# A nanobody against the bacterial regulator CbI

An isoleucine on an exposed helix lay where the first and second binding loops of a nanobody converged. The helix belonged to the target, the alkanesulfonate utilization operon LysR-family regulator CbI, represented here by what may be a single domain.

Target sequence: MNFQQLKIIREAARQDYNLTEVANMLYTSQSGVSRHIRELEEELGIEIFIRRGKRLLGMTEPGKALLSIAERILNEAQ

Starting nanobody: QVQLVESGGGVVQTGDSLMLSCTVSGHTDNIDMMGWFRQTPRKQREFVAAIVVFDDTEIYGNSVKGRFTVSRDNAKNMVYLRMNSLKPEDTAVYFCAVLRKQLDSSGNIVVKRYWGQGTQVTVSS

Predicted starting complex, target first:
């Protein structure tokens, strides 16, 4: 899991799981954001986000734990 | 390097309890999460349980919630999985895993996942 993926997890929670807004805030494409999320979930073997089709609705319990870790790492990097 | 060694696997009967242990050694600083996954030959690895190191938050997969308990011993760098009310569906190779914050070769922050070699749990009818 790299630094860009940590930022995506935090920004998804901030933007109410709107991946277009996540992409805008991080100066990247929505398709790139979606790909990073899929790659991370495959790497970790967990679902981070709750989905309805392609739409993100929220976080799973493992996802909330990963968000708390991402927030600590990103705050320390400031 | 981080090394993980699981123990406590075996053959048990439906309804039995079993406790798995995992010893974490090597570079054990900056571990953010410790946990357990399981795998059968027909499926990808399934998340079982984890504990967040900085606040001891416990997370469980839906299939094991209420039956399994994850815990750790920080002084010994160990993580445990207590499995109660075992079912044939719990038959799998159980892997210990950790997430460790570290730097890559370019000096960038990454979170790396480490796996153990696994321990077999077999639950007979």
């Amino acid at each position: 899991m790299n630094f860009q993926q940590l930022k995506i997890i935090r920004e998804a929670a901030r933007q109410d799981y709107n991946l277009t807004e996540v992409a805008n805030m991080l100066y990247t494409s929505q398709s790139g954001v979606s790909r990073h999320i899929r790659e991370l979930e495959e790497e970790l073997g967990i679902e981070i986000f709750i989905r309805r089709g392609k739409r993100l609705l929220g976080m799973t319990e493992p996802g909330k734990a990963l968000l708390s870790i991402a927030e600590r790492i990103l705050n320390e990097a400031q | 390097q981080v090394q993980l060694v699981e123990s406590g696997g075996g053959v048990v009967q439906t309804g039995d309890s079993l406790m798995l242990s995992c010893t974490v050694s090597g570079h054990t600083d900056n571990i953010d999460m410790m946990g357990w996954f399981r795998q059968t030959p027909r499926k990808q690895r399934e998340f079982v349980a984890a504990i967040v190191v900085f606040d001891d938050t416990e997370i469980y997969g839906n299939s094991v919630k209420g039956r399994f308990t994850v815990s750790r011993d920080n002084a010994k760098n160990m993580v445990y999985l207590r499995m109660n009310s075992l079912k044939p569906e719990d038959t799998a190779v159980y892997f210990c895993a950790v997430l460790r914050k570290q730097l890559d070769s370019s000096g960038n922050i990454v979170v790396k996942r480490y796996w153990g070699q696994g321990t077999q749990v077999t639950v007979s009818s």

No binding was measured; every structure and outcome below came from computation. Residues are numbered sequentially along each chain, without an antibody numbering scheme.

That isoleucine, target I69, met the nanobody's D32 and M33 in CDR1 and F54 in CDR2. Framework residues F37 and F47 covered target I46, while CDR3 reached the target's N-terminus. Each mutant was made from, and compared with, the parent sequence, meaning the best design up to that point.

## F54N

The F54 ring in CDR2 lay across target S68, I69 and R72. Predicted binding by the F54N mutant trailed that of the parent sequence. Asparagine reached only R72, probably being too small and polar to cover the isoleucine.

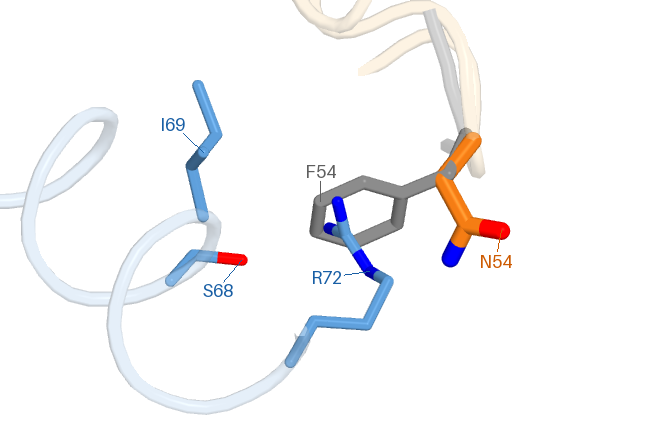
F54N beside target S68, I69 and R72, with the old side chain gray, the new one orange and target residues blue. These views use one predicted model apiece and draw its polar contacts as dashes; the text goes by what most predictions agree on, which may be fewer bonds.

## T57R and K101R

T57 in CDR2 had no stable partner, while K101 in CDR3 rested on target I73 and formed a salt bridge with E76. In silico, the two swaps raised affinity, and both were carried forward. R57 hydrogen-bonded to target S68, and the nanobody's V52 picked up target I69. R101 kept the lysine's contacts, despite nearing the like charge of target R72. Either arginine, or both, could have supplied the gain.

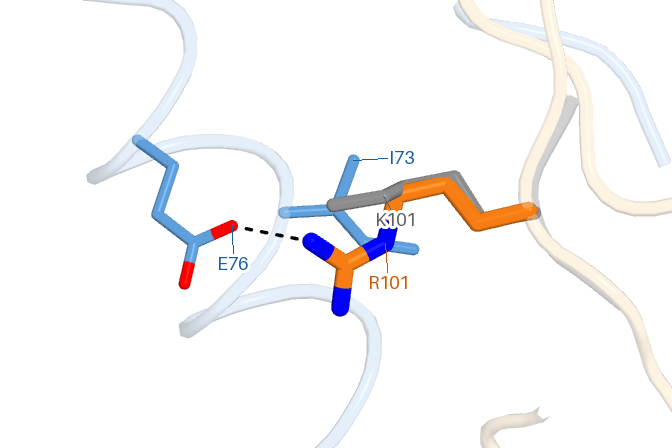
K101R with target I73 and E76.

## D32Q

D32 in CDR1 leaned against target I69. The computed outcome for D32Q was a gain, and the swap joined the parent sequence. Glutamine kept that contact, although the nanobody's V52 lost its own with I69. Removing a charge from beside a hydrophobic side chain may have made the position cheaper to bury.

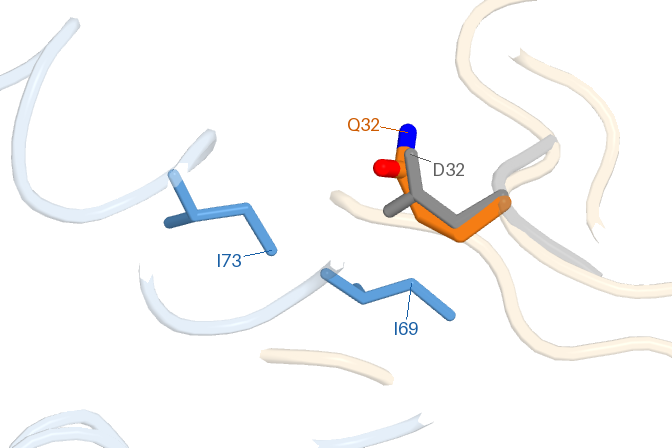
D32Q with target I69 and I73.

## F54L

F54 still spanned target S68, I69 and R72. In the model, F54L seemed to hurt binding. Leucine retained only R72, and the nanobody's V52 slipped from target A65. Hydrophobicity alone apparently could not replace the reach of a flat ring.

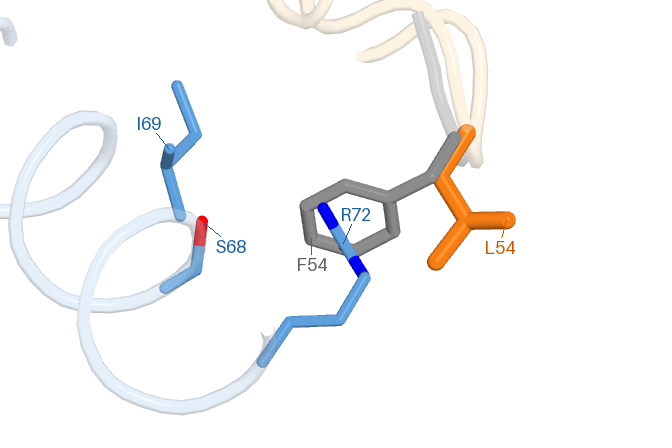
F54L with target S68, I69 and R72.

## Q32F and I109S

Q32 touched target I69, and I109 in CDR3 sat against target F3. Predicted binding by this double mutant fell far below that of the parent sequence. F32 reached both I69 and I73, but S109 merely grazed target M1, N2 and F3, and the nanobody's V52 left target A65. Lost hydrophobic cover on F3 was one possible cause, though this mutant could not separate the swaps.

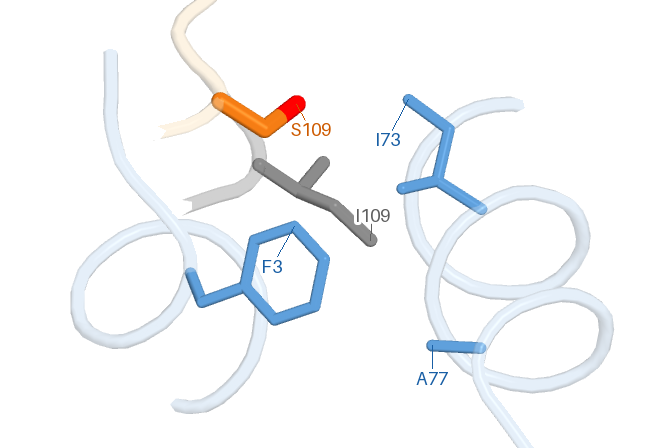
I109S with target F3, I73 and A77.

## Q32N and L99Y

Q32 rested on target I69, whereas L99 in CDR3 only brushed target L44 and L66. In silico, the pair lowered affinity sharply. N32 kept I69 and Y99 settled against L44, so the contacts offered no clear explanation. Tyrosine may have been too bulky, but the shorter amide could also have contributed.

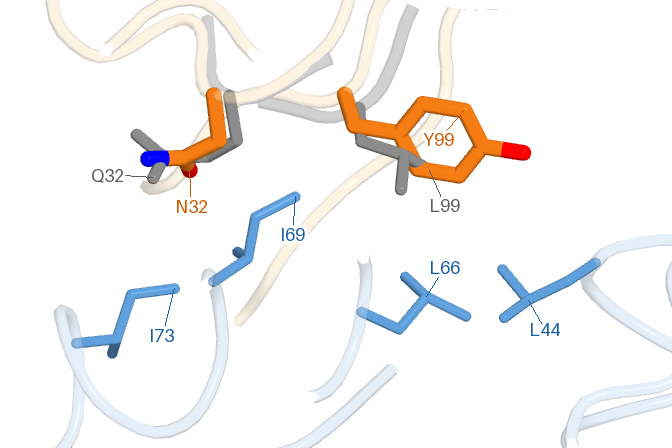
Q32N and L99Y with target L44, L66, I69 and I73.

## F54W

The parent's F54 covered target S68, I69 and R72. The modelled result of F54W was a loss. Tryptophan preserved those contacts, yet the nanobody's V52 came away from target A65. The larger ring may have displaced CDR2, suggesting that size mattered as well as aromatic character.

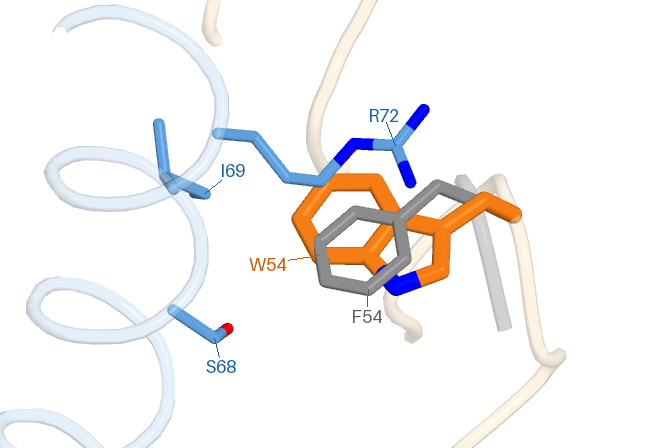
F54W with target S68, I69 and R72.

## L99N

L99 made only glancing contact with target L44 and L66. L99N seemed to damage predicted binding severely. The mutant could not be placed reliably on the target, so its contacts were unknown. A polar amide may have been poorly tolerated near these leucines, or L99 may have supported the shape of CDR3.

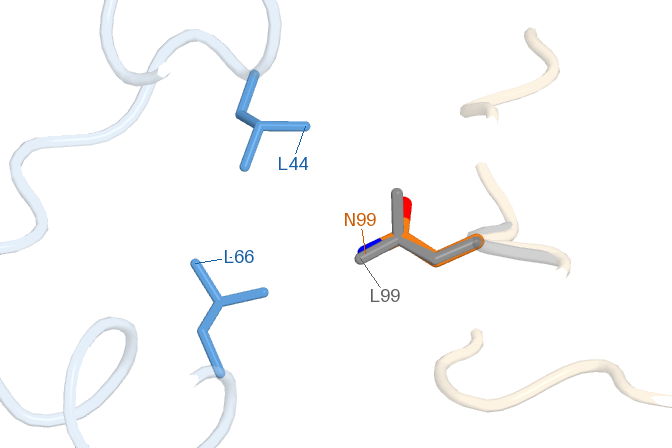
L99N laid onto the earlier design's pose, with target L44 and L66.

## Q32F

Q32, the CDR1 neighbor of target I69, was now swapped alone. Computed binding by the Q32F mutant lagged far behind that of the parent sequence. The ring again touched I69 and I73, and the nanobody's V52 again lost target A65, perhaps because the added bulk shifted the fit. Q32F thus sufficed for a large loss, leaving the effect of I109S unresolved.

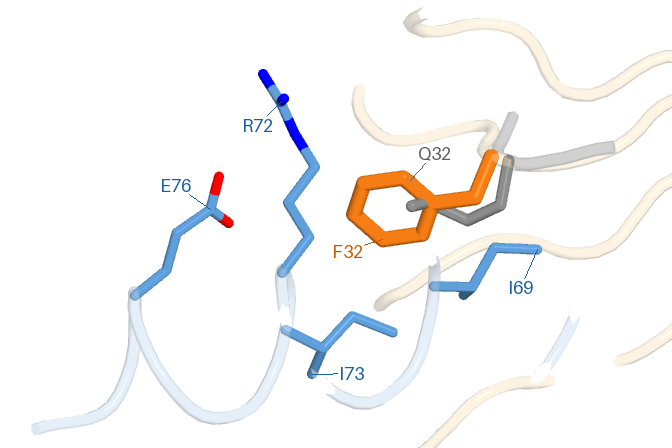
Q32F with target I69, R72, I73 and E76.

## F54K

F54 lay along the target helix at S68, I69 and R72. In silico, F54K lowered affinity. Lysine touched only R72, bringing positive charges together, and the nanobody's V52 lost target A65. Repulsion may have added to the cost, but neutral replacements had also fallen short, so the common cause was probably loss of phenylalanine's particular fit.

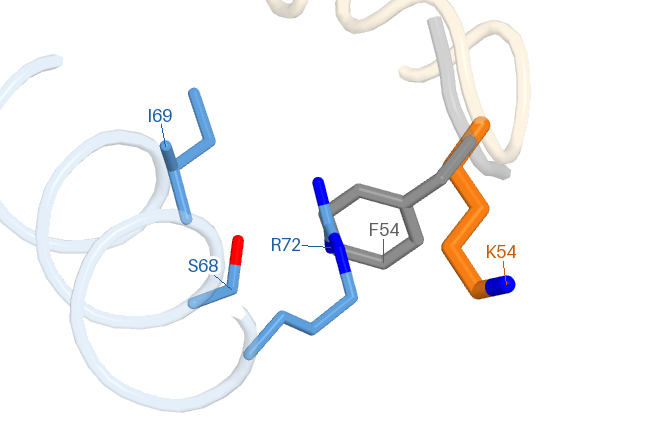
F54K with target S68, I69 and R72.

## R57I

R57 in CDR2 hydrogen-bonded to target S68. Against the parent sequence, the predicted outcome for R57I was a loss. Isoleucine found no lasting partner, consistent with a long polar side chain being useful for reaching the serine.

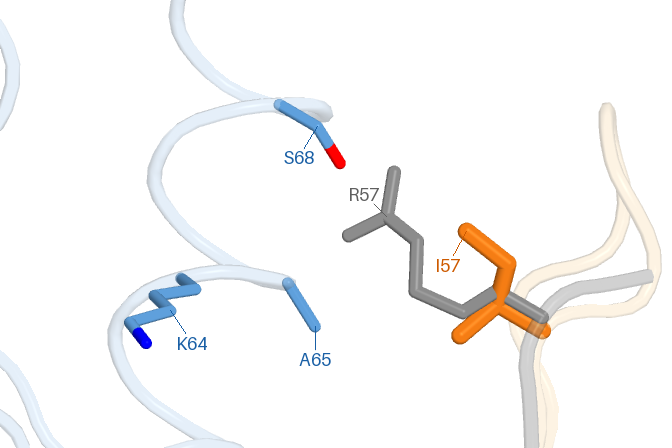
R57I with target K64, A65 and S68.

## V110S

V110 in CDR3 skimmed target M1 and N2. V110S seemed not to matter for modelled binding, and the parent sequence was retained. Serine made the same faint contacts, suggesting that this side chain contributed little.

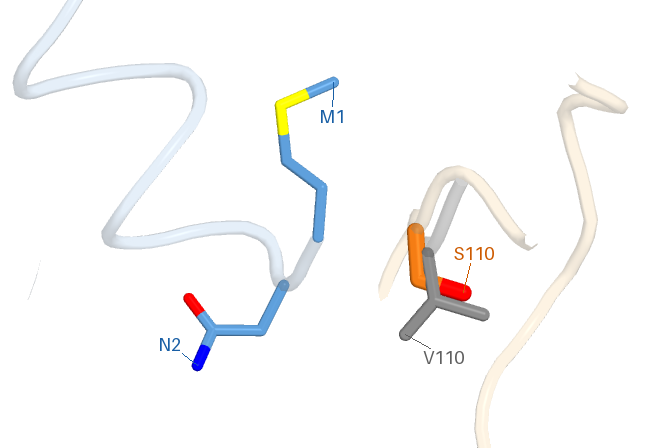
V110S with target M1 and N2.

## R113Q

R113 in CDR3 hydrogen-bonded to the backbone of target E43 and lay against L44. Predicted binding by the R113Q mutant surpassed that of the parent sequence, and the swap was kept. Glutamine still rested on L44 but now bonded to that residue's backbone. The shorter, neutral side chain may have fitted the end of this helix more comfortably.

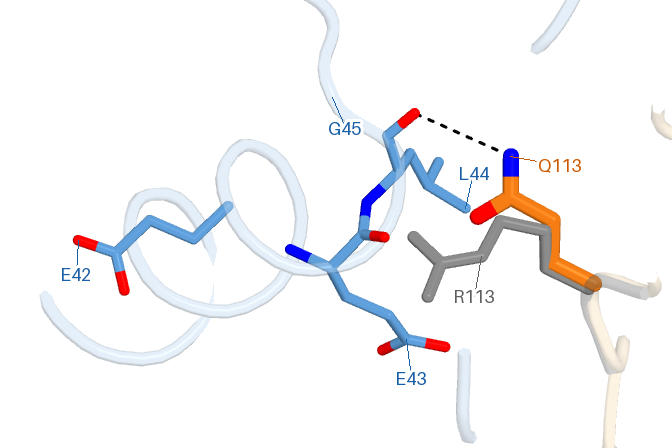
R113Q with target E42, E43, L44 and G45.

## L99V

L99 remained in light contact with target L44 and L66. In silico, L99V lowered affinity greatly. Valine grazed only L44. Since a smaller hydrophobe fared badly, as a polar amide had, leucine's shape probably mattered in ways its sparse contacts did not reveal.

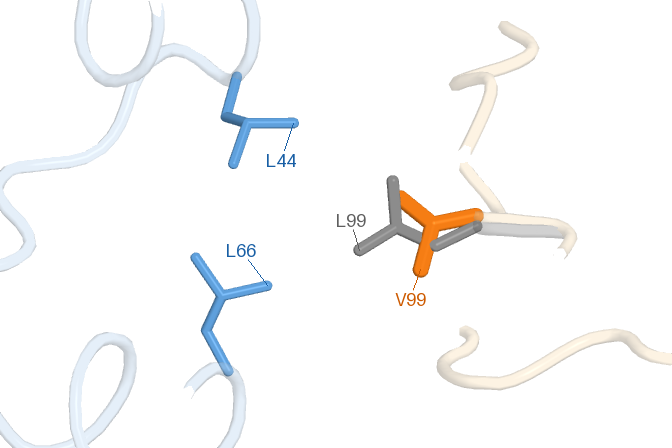
L99V with target L44 and L66.

## F54N and V111M

F54 covered target S68, I69 and R72, while V111 in CDR3 touched target M1 and L6 and shared a backbone hydrogen bond with M1. The computed outcome for the pair was a loss. N54 again held only R72. M111 kept both interactions with M1 but traded L6 for I69 and I73. Elsewhere, the nanobody's Q32 bonded to target R72, and its V52 left target A65. F54N had already been unfavorable alone, so methionine's own effect remained uncertain.

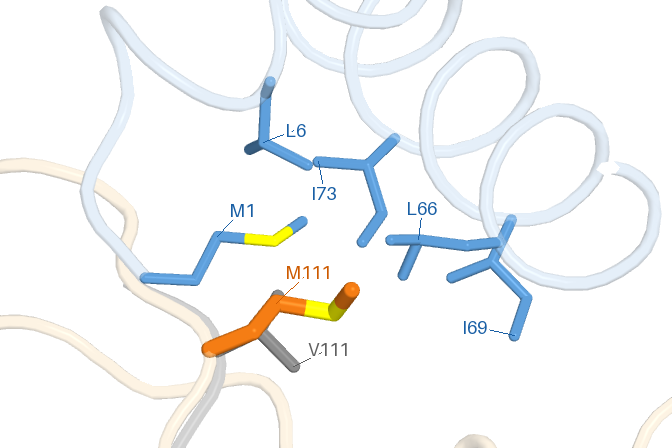
V111M with target M1, L6, L66, I69 and I73.

## R57I and I59T

In CDR2, R57 bonded to target S68, and I59 lay over target E61, P62 and A65. Together, the swaps seemed to make little difference to predicted binding and were not adopted. I57 lacked a stable partner, and T59 gave up A65, which the nanobody's M33 now touched. I59T may have offset the cost of R57I, although the parent sequence had also acquired Q113 since that swap was tried alone.

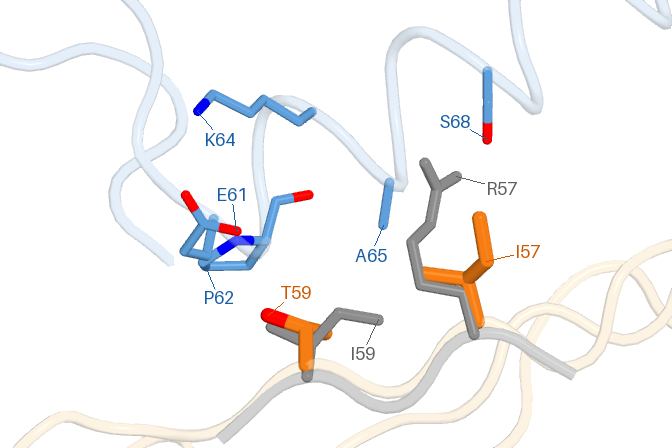
I59T and R57I with target E61, P62, K64, A65 and S68.

## V111S

V111 joined target M1 through a backbone hydrogen bond and nestled against M1 and L6. Modelled binding by the V111S mutant fell far short of the parent sequence. Serine preserved both interactions with M1 but lost L6. The backbone bond apparently needed a hydrophobic side chain beside it.

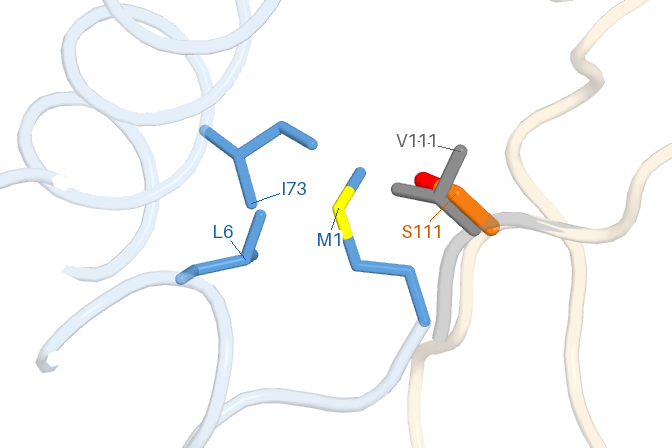
V111S with target M1, L6 and I73.

## The final design

The best design carried D32Q, T57R, K101R and R113Q. It was predicted to bind far better than the starting nanobody, with a confidently modelled interface.

Final nanobody: QVQLVESGGGVVQTGDSLMLSCTVSGHTDNIQMMGWFRQTPRKQREFVAAIVVFDDREIYGNSVKGRFTVSRDNAKNMVYLRMNSLKPEDTAVYFCAVLRRQLDSSGNIVVKQYWGQGTQVTVSS

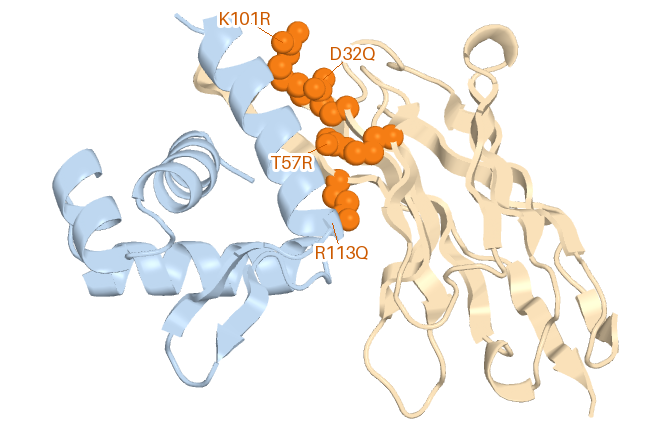
The whole final complex, with the target pale blue, the nanobody pale orange and side chains that differ from the start as orange spheres.

## What the target wanted from a binder

The predictions favored closely fitted cover of the helix bearing target I69. Nanobody position 54 did best with phenylalanine, ahead of smaller, larger and charged replacements. Position 32 favored neutral glutamine over aspartate and strongly disfavored phenylalanine. Arginines at 57 and 101, introduced together, supplied a hydrogen bond to target S68 and a salt bridge to target E76.

In CDR3, the predictions favored leucine at 99, valine at 111 against target M1 and L6, and glutamine at 113 for the backbone of target L44. Position 110 tolerated serine. The nanobody's M33, F37, F47, V52, I59 and I109 provided further hydrophobic contact, though none was swapped alone.

The computed results argued most strongly against a bulky ring at 32, a smaller or polar residue at 99, and serine at 111. Added contact did not ensure a better prediction, and a residue that hardly met the target could still be costly to replace.